A nanobody against a bacterial transcriptional regulator

The target was a transcriptional regulator from Pseudomonadota, or possibly one domain of it. Its site spanned helices and their adjoining loops, mixing hydrophobic side chains with charged ones.

Target: MQIKPIRTVADNEAALKRIEQLFDAEPNTLEGDELEVLLTLVSAFEDAHFPIEAPDPIAAIQFRMEQ

Starting nanobody: QVQLVESGGGLVQAGGSLRLSCAASGRSISDSIGGWFRQAPGKEREFVAVVDSDVDRTDYAHSVKGRFTISRDNAKNTVYLQMNSLKPEDTAVYYCAVFYLLGRYTYKEYWGQGTQVTVSS

In silico complex, binder last:
């Protein structure tokens, strides 16, 4: 497992794509450990770069489904 | 791999009740958002009800408020939809979905295959 920092929006987008690929990984495996690390790194990046609270997840899902 | 299996659909007379179940496997739903959606023939899939991981946070489509109740049982890894006072207009295929947050604006979503609900007048 290579650990890479998230420094840019592009890094964060790449991390999110990798998270999506790994999301079905079993806990306590190499892939599951990578998922946990990436989720932590994305959370930290987004907290630092999006200071305004994200929209309510329920509202966001409803809006997406109306499209 | 997360799989969702809906059950509890069927034929019911107007004014009747049904309880839909959505059993999840492959991942706990305890940190997910659960939802029910429906699609009537010739119409687009529409939102019905949603419940957050905090079970006190729910929302409903206007057309079902007061008649439908969404709930979840994390110990059974299952999302429910109690449908009361059913109307012919509620006839549709009902789909369960669960959503996991990957980031502030990104979700991993899983969908069931759907269960038919038919309400006769």
């Amino acid at each position: 497992m290579q650990i890479k920092p998230i420094r840019t929006v592009a890094d964060n987008e790449a991390a999110l794509k990798r998270i999506e690929q790994l999301f079905d990984a079993e806990p306590n495996t190499l892939e599951g450990d990578e998922l946990e690390v990436l989720l932590t790194l994305v959370s930290a990046f987004e907290d630092a770069h999006f200071p305004i609270e994200a929209p309510d997840p329920i509202a966001a899902i409803q809006f997406r489904m109306e499209q | 791999q997360v799989q969702l299996v809906e059950s509890g659909g069927g034929l019911v007379q107007a004014g009747g009740s049904l309880r839909l179940s959505c059993a999840a496997s492959g991942r706990s739903i305890s940190d997910s958002i659960g939802g029910w959606f429906r699609q009537a023939p010739g119409k687009e899939r529409e939102f019905v009800a949603v419940v957050d991981s905090d079970v006190d946070r729910t929302d409903y489509a206007h057309s079902v408020k007061g008649r439908f109740t969404i709930s979840r049982d994390n110990a059974k890894n299952t999302v429910y939809l109690q449908m009361n006072s059913l109307k012919p207009e509620d006839t549709a295929v009902y789909y369960c979905a669960v959503f996991y947050l990957l980031g502030r604006y990104t979700y991993k979503e899983y969908w069931g295959q759907g269960t038919q609900v038919t309400v006769s007048s």

All structures and binding outcomes here were computed, and none was measured. Numbering runs sequentially along each chain, not by an antibody scheme. Swaps always name binder residues, and each mutant was compared with the best so far, the working design.

1. Y100F, L101P and K108R changed CDR3, where Y100 and K108 lay against target F23 and L101 had no steady partner. With these swaps, the target was predicted to find the binder a looser partner. No reliable pose emerged, so contacts could not explain why.

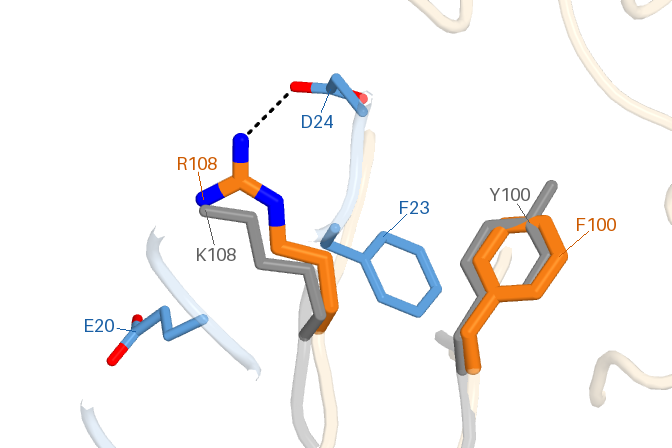
K108R and Y100F near target E20, F23 and D24, with old side chains gray, new ones orange and target residues blue. These views use one predicted model apiece and draw its polar contacts as dashes; only those that persist from model to model count as bonds in the text.

2. L101R alone replaced that unengaged leucine. The change seemed to help predicted binding and entered the working design. R101 only grazed target A54, while binder Q1 gained target D24 and Y107 lost target A60. Added positive charge may have suited this acidic target, though R101 formed no salt bridge.

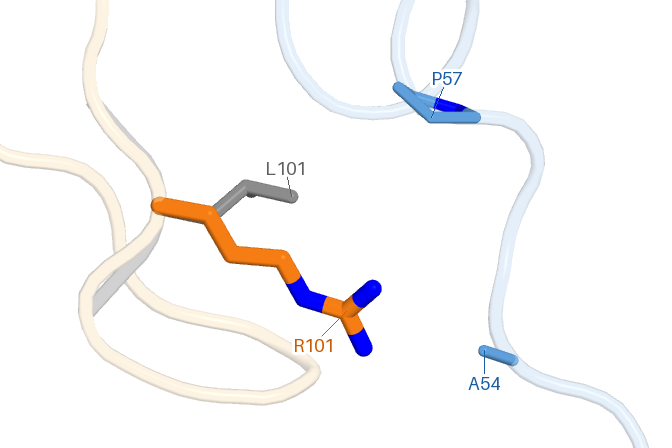
L101R near target A54 and P57.

3. R27S, D59F and E109L replaced polar contacts: R27 had leaned on target F23 and hydrogen-bonded to its backbone, D59 had bonded to target Q62, and E109 had paired with target R64. One would expect this mutant to bind far more weakly than the working design. It could not be placed confidently, leaving each swap's share unknown.

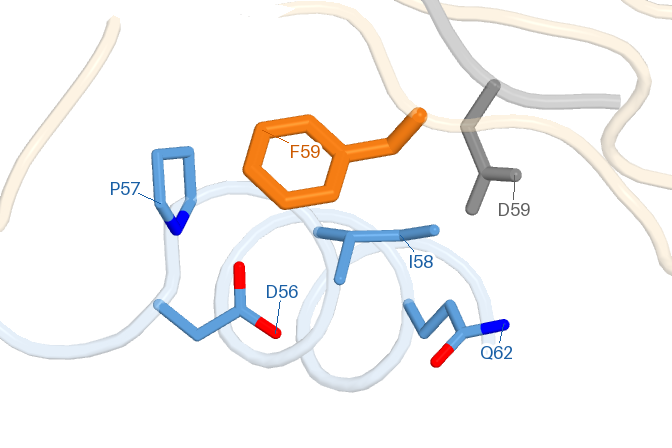
D59F near target D56, P57, I58 and Q62.

4. R27I, R101L and R104T replaced arginines. R27 had held target F23, R101 had brushed target A54, and R104 had met target E46, F50 and A54 while salt-bridging to D47. Following these swaps, predicted binding was much weaker. The pose was uncertain, but losing so much positive charge plausibly mattered against an acidic surface.

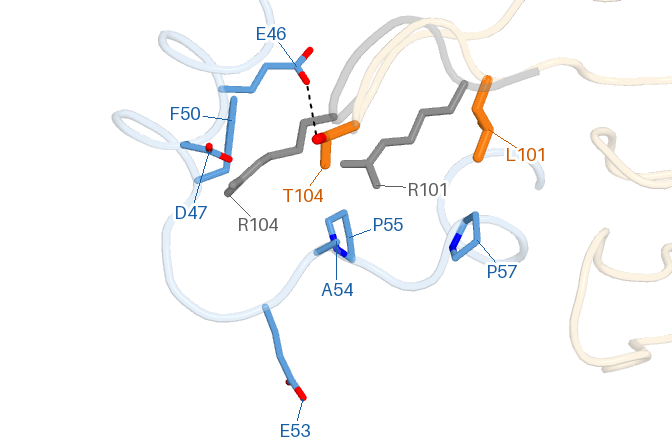
R104T and R101L near target E46, D47, F50 and A54.

5. L102I, R104K and Y105F altered the middle of CDR3, where L102 touched target I19, E20 and F23, R104 paired with target D47, and Y105 rested on target P55. The predicted advantage went to the mutant, which became the working design. I102 added target L16, and F105 added target F50. K104 kept the salt bridge and bonded to the backbone of target F50 and I52, while binder V2 gained a backbone hydrogen bond to target D24. Similar chemistry in different shapes apparently fitted better.

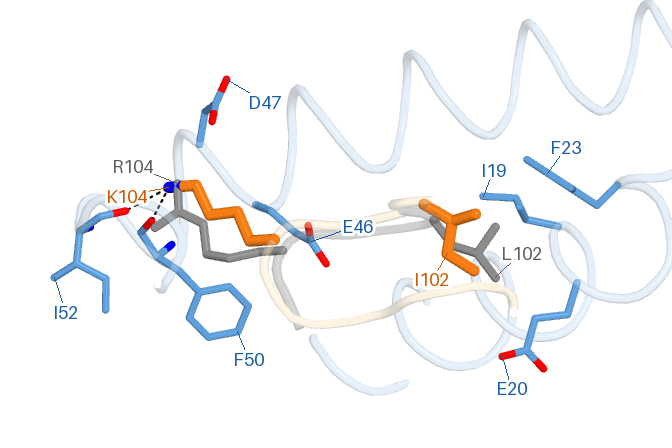
R104K and L102I near target I19, F23, E46, D47 and F50.

6. R57L, F99Y and Y110L changed residues that respectively salt-bridged to target D56, touched target I61 and hydrogen-bonded to target D24. The target was expected to find this a far looser partner. Y99 still met I61, but both polar links vanished, as did the bridge from K104 to target D47. The leucines probably could not replace what the acidic partners had lost.

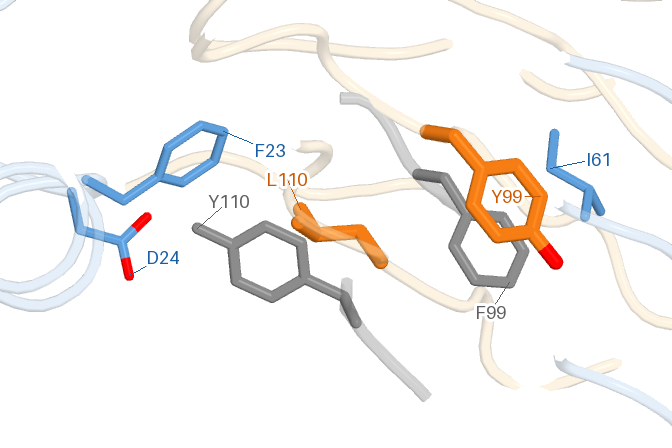
Y110L and F99Y near target F23, D24 and I61.

7. R27E, D59F and R101V changed the partners of target F23 and Q62 and a light contact around target A54. The combination seemed to hurt predicted binding badly. No dependable pose resulted, although placing glutamate near target D24 might have caused repulsion.

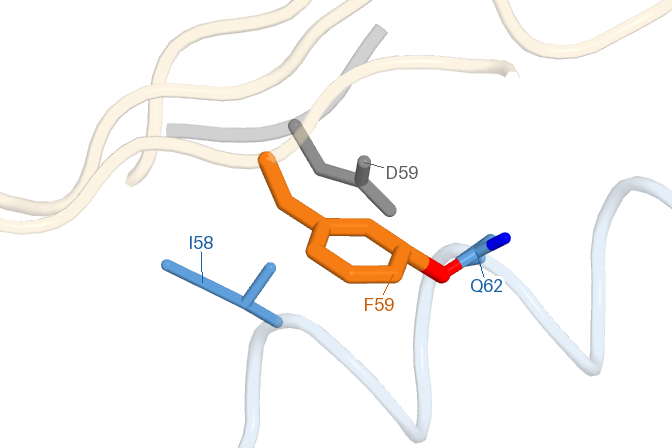
D59F near target I58 and Q62.

8. D52F, K104S and Y107L replaced residues contacting target I58, the region around target D47, and target P57, respectively. One would expect much weaker binding from this mutant. F52 added P57, but L107 only skimmed the surface and binder D59 lost its bond to target Q62. S104 held only target E46, presumably being too short for the loop backbone and lacking the charge for D47.

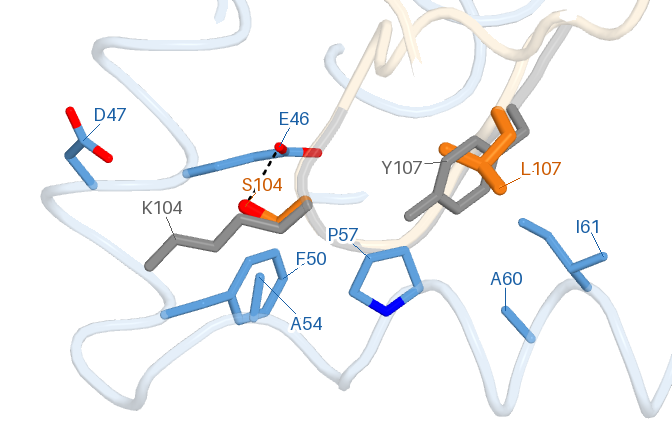
K104S and Y107L near target E46, D47, P57 and I61.

9. D52V, T58F and D59S changed CDR2, where D52 lay against target I58, T58 grazed it and D59 bonded to target Q62. Afterwards, modelled binding was about as strong as before, and the working design stayed. V52 and S59 met I58, and F58 still only grazed it. The added packing may have offset the lost hydrogen bond.

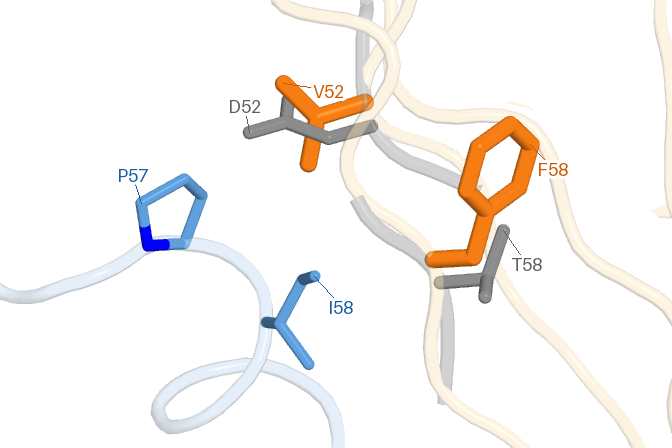
D52V and T58F near target P57 and I58.

10. I33V shortened a CDR1 residue touching target P57 and I61, and S53L replaced a CDR2 residue with no steady contact. The prediction favored the mutant, and both swaps were carried forward. V33 kept only I61, L53 remained unengaged, and binder Y107 gained I61. These small shifts did not clearly explain the improvement.

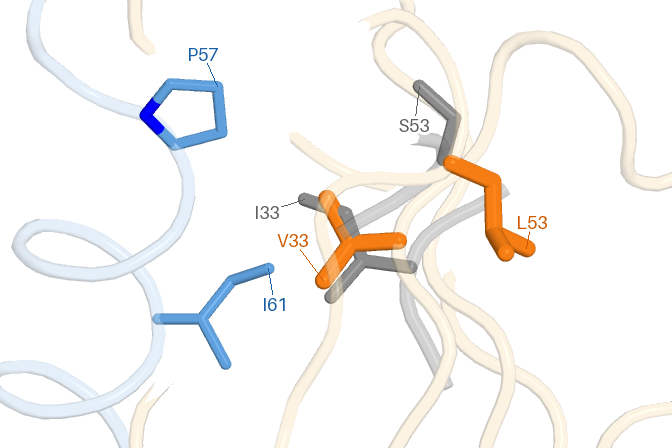
I33V and S53L near target P57 and I61.

11. S32A, T106A and Y107W came together; S32 had no steady partner, T106 touched target L16, and Y107 touched target P57 and I61. The target was predicted to find this a tighter partner, and it became the working design. A32 stayed free and A106 kept L16, while W107 extended to target A60 and R64. Binder R101 also bonded to the backbone of target P55. The broad indole plausibly covered the helix better, though it was not tested alone.

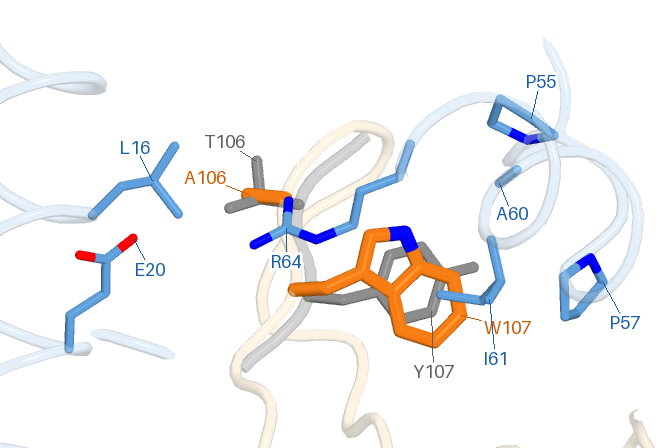
Y107W and T106A near target L16, P57, A60, I61 and R64.

12. R101S, K104T and Y110W replaced residues bonded respectively to target P55, to target D47, F50 and I52, and to target D24. The changes seemed to hurt greatly in the prediction. Without a trustworthy pose, lost charge and hydrogen bonding were only possible explanations.

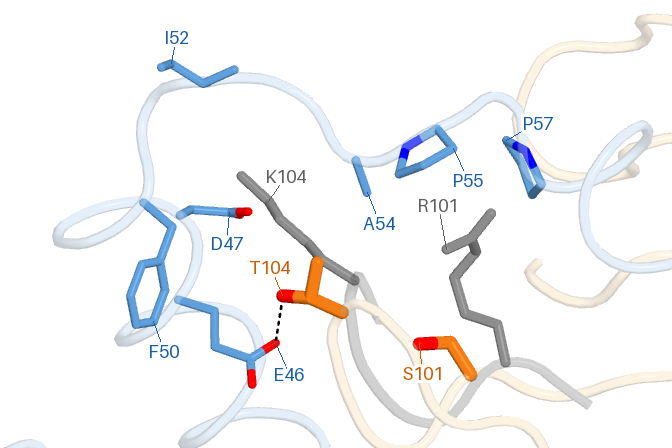
K104T and R101S near target D47, F50, I52 and P55.

13. G103L, K104N and Y110F changed a glycine lightly touching target L16, V42 and E46, along with the partners of target D47 and D24. One would expect this mutant to bind far more weakly. Its placement was unresolved; leucine may have crowded the loop, while the other swaps removed a charge and a hydroxyl.

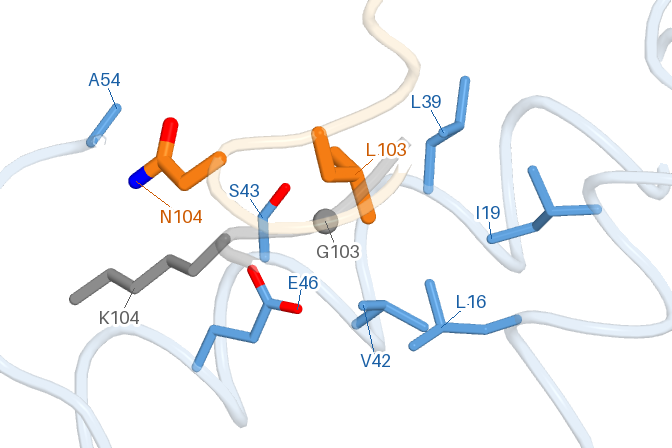
K104N and G103L near target L16, V42 and E46.

14. F99W, K104Q and W107D changed residues touching target I61 and M65, target D47, and the target helix from P57 to R64, respectively. Following these swaps, computed binding was much weaker. W99 lost M65, and Q104 lost D47 and the bond to target I52. D107 salt-bridged to R64, but binder E109 lost its own bridge there, so the mutant apparently surrendered broad packing merely to relocate an ion pair.

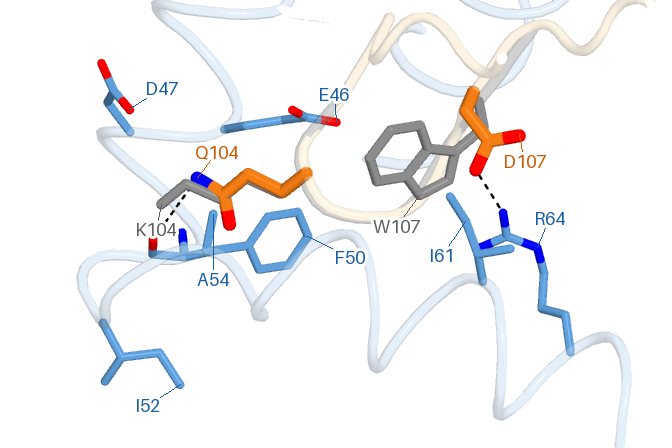
K104Q and W107D near target E46, D47, I61 and R64.

15. R27K, R101Y and Y110H replaced the hydrogen-bond partners of target F23, P55 and D24. The predicted advantage lay heavily with the working design. K27 preserved the arginine's contacts, but Y101 only brushed the target and H110 kept F23 without D24. The lost hydrogen bonds were plausible contributors.

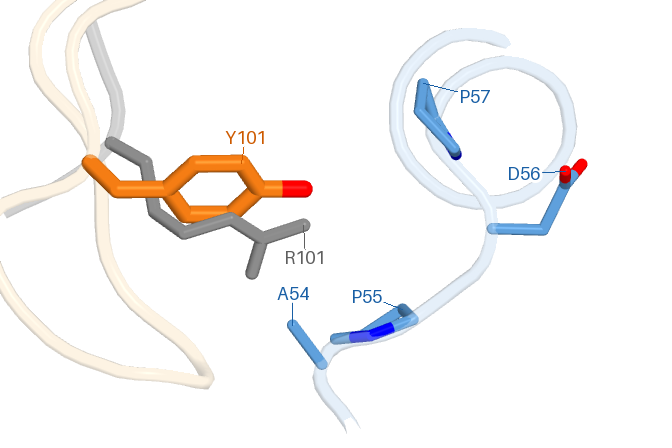
R101Y near target A54, P55, D56 and P57.

16. F99S and W107M replaced rings that together covered target P57, A60, I61, R64 and M65. The target was expected to find this a much looser partner. S99 retained only I61, and M107 made just glancing contacts, suggesting that this helix face needed aromatic bulk.

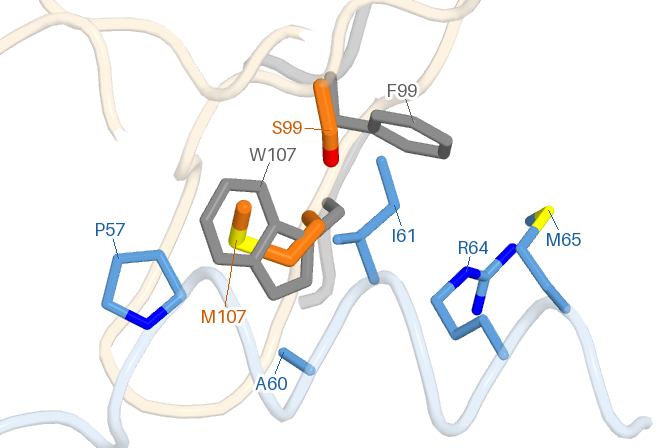
W107M and F99S near target P57, A60, I61, R64 and M65.

17. I102L, K104R and F105Y restored the starting residues at positions whose contacts included target L16, D47 and F50, respectively. The reversal seemed to hurt predicted binding. R104 kept the salt bridge, but L102 lost L16 and Y105 lost target F50 and I52. Reduced hydrophobic packing was a likely reason, consistent with mutant 5.

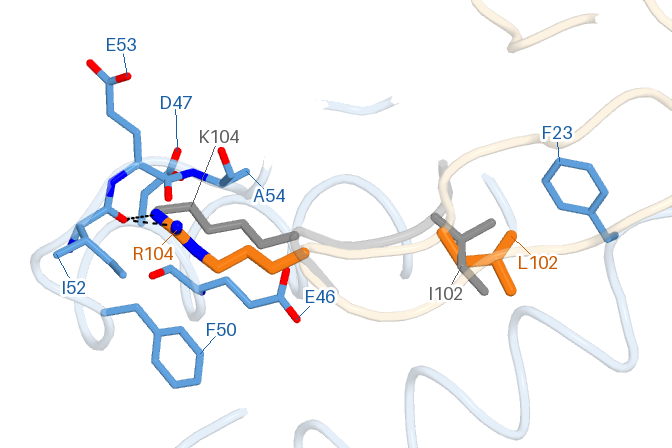
K104R and I102L near target F23, E46, D47, I52 and E53.

18. F105M alone replaced the ring lying against target F50, I52 and P55. One would expect weaker binding than for the working design. M105 kept only P55, suggesting that a flexible hydrophobic chain filled this spot less well than a flat ring.

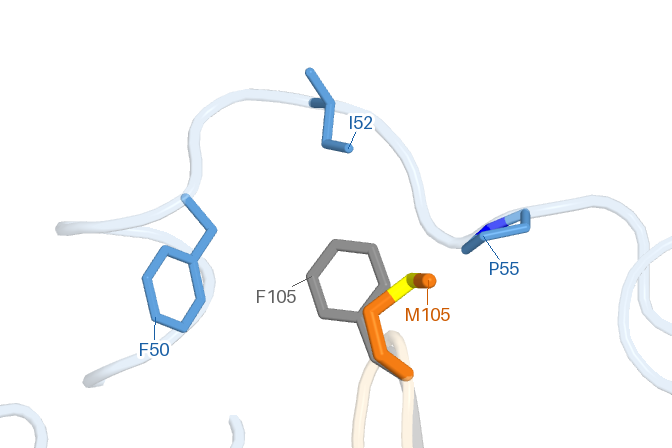
F105M near target F50, I52 and P55.

The best design was mutant 11, predicted to bind far better than the start, with a confidently modelled interface. It carried S32A, I33V, S53L, L101R, L102I, R104K, Y105F, T106A and Y107W.

Final sequence: QVQLVESGGGLVQAGGSLRLSCAASGRSISDAVGGWFRQAPGKEREFVAVVDLDVDRTDYAHSVKGRFTISRDNAKNTVYLQMNSLKPEDTAVYYCAVFYRIGKFAWKEYWGQGTQVTVSS

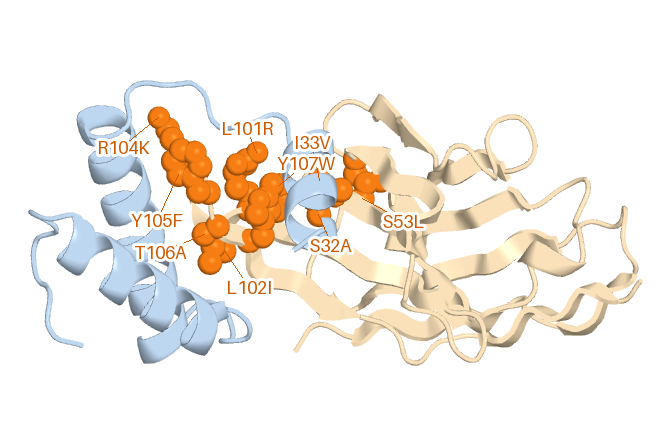
The final complex, with the target pale blue, the binder pale orange and side chains differing from the start as orange spheres.

The predictions favored a CDR3 combining hydrophobic coverage with positive charge. Binder F99 and W107 covered the target helix around I61, F105 fitted target F50, I52 and P55, and I102 spanned target L16 to F23. Position 104 appeared to want a long cation beside target D47, and arginine beat leucine at 101. Only positions 101 and 105 were tested singly, so the other preferences remained inferences from combined swaps.

Around that core, the predictions favored keeping binder R27 on target F23, Y110 bonded to target D24, and R57 and E109 paired with target D56 and R64. Binder positions 52, 58 and 59 tolerated one joint change. The combinations to avoid were those that neutralized 104, replaced the tyrosine at 110, or removed the aromatic rings at 99, 105 or 107.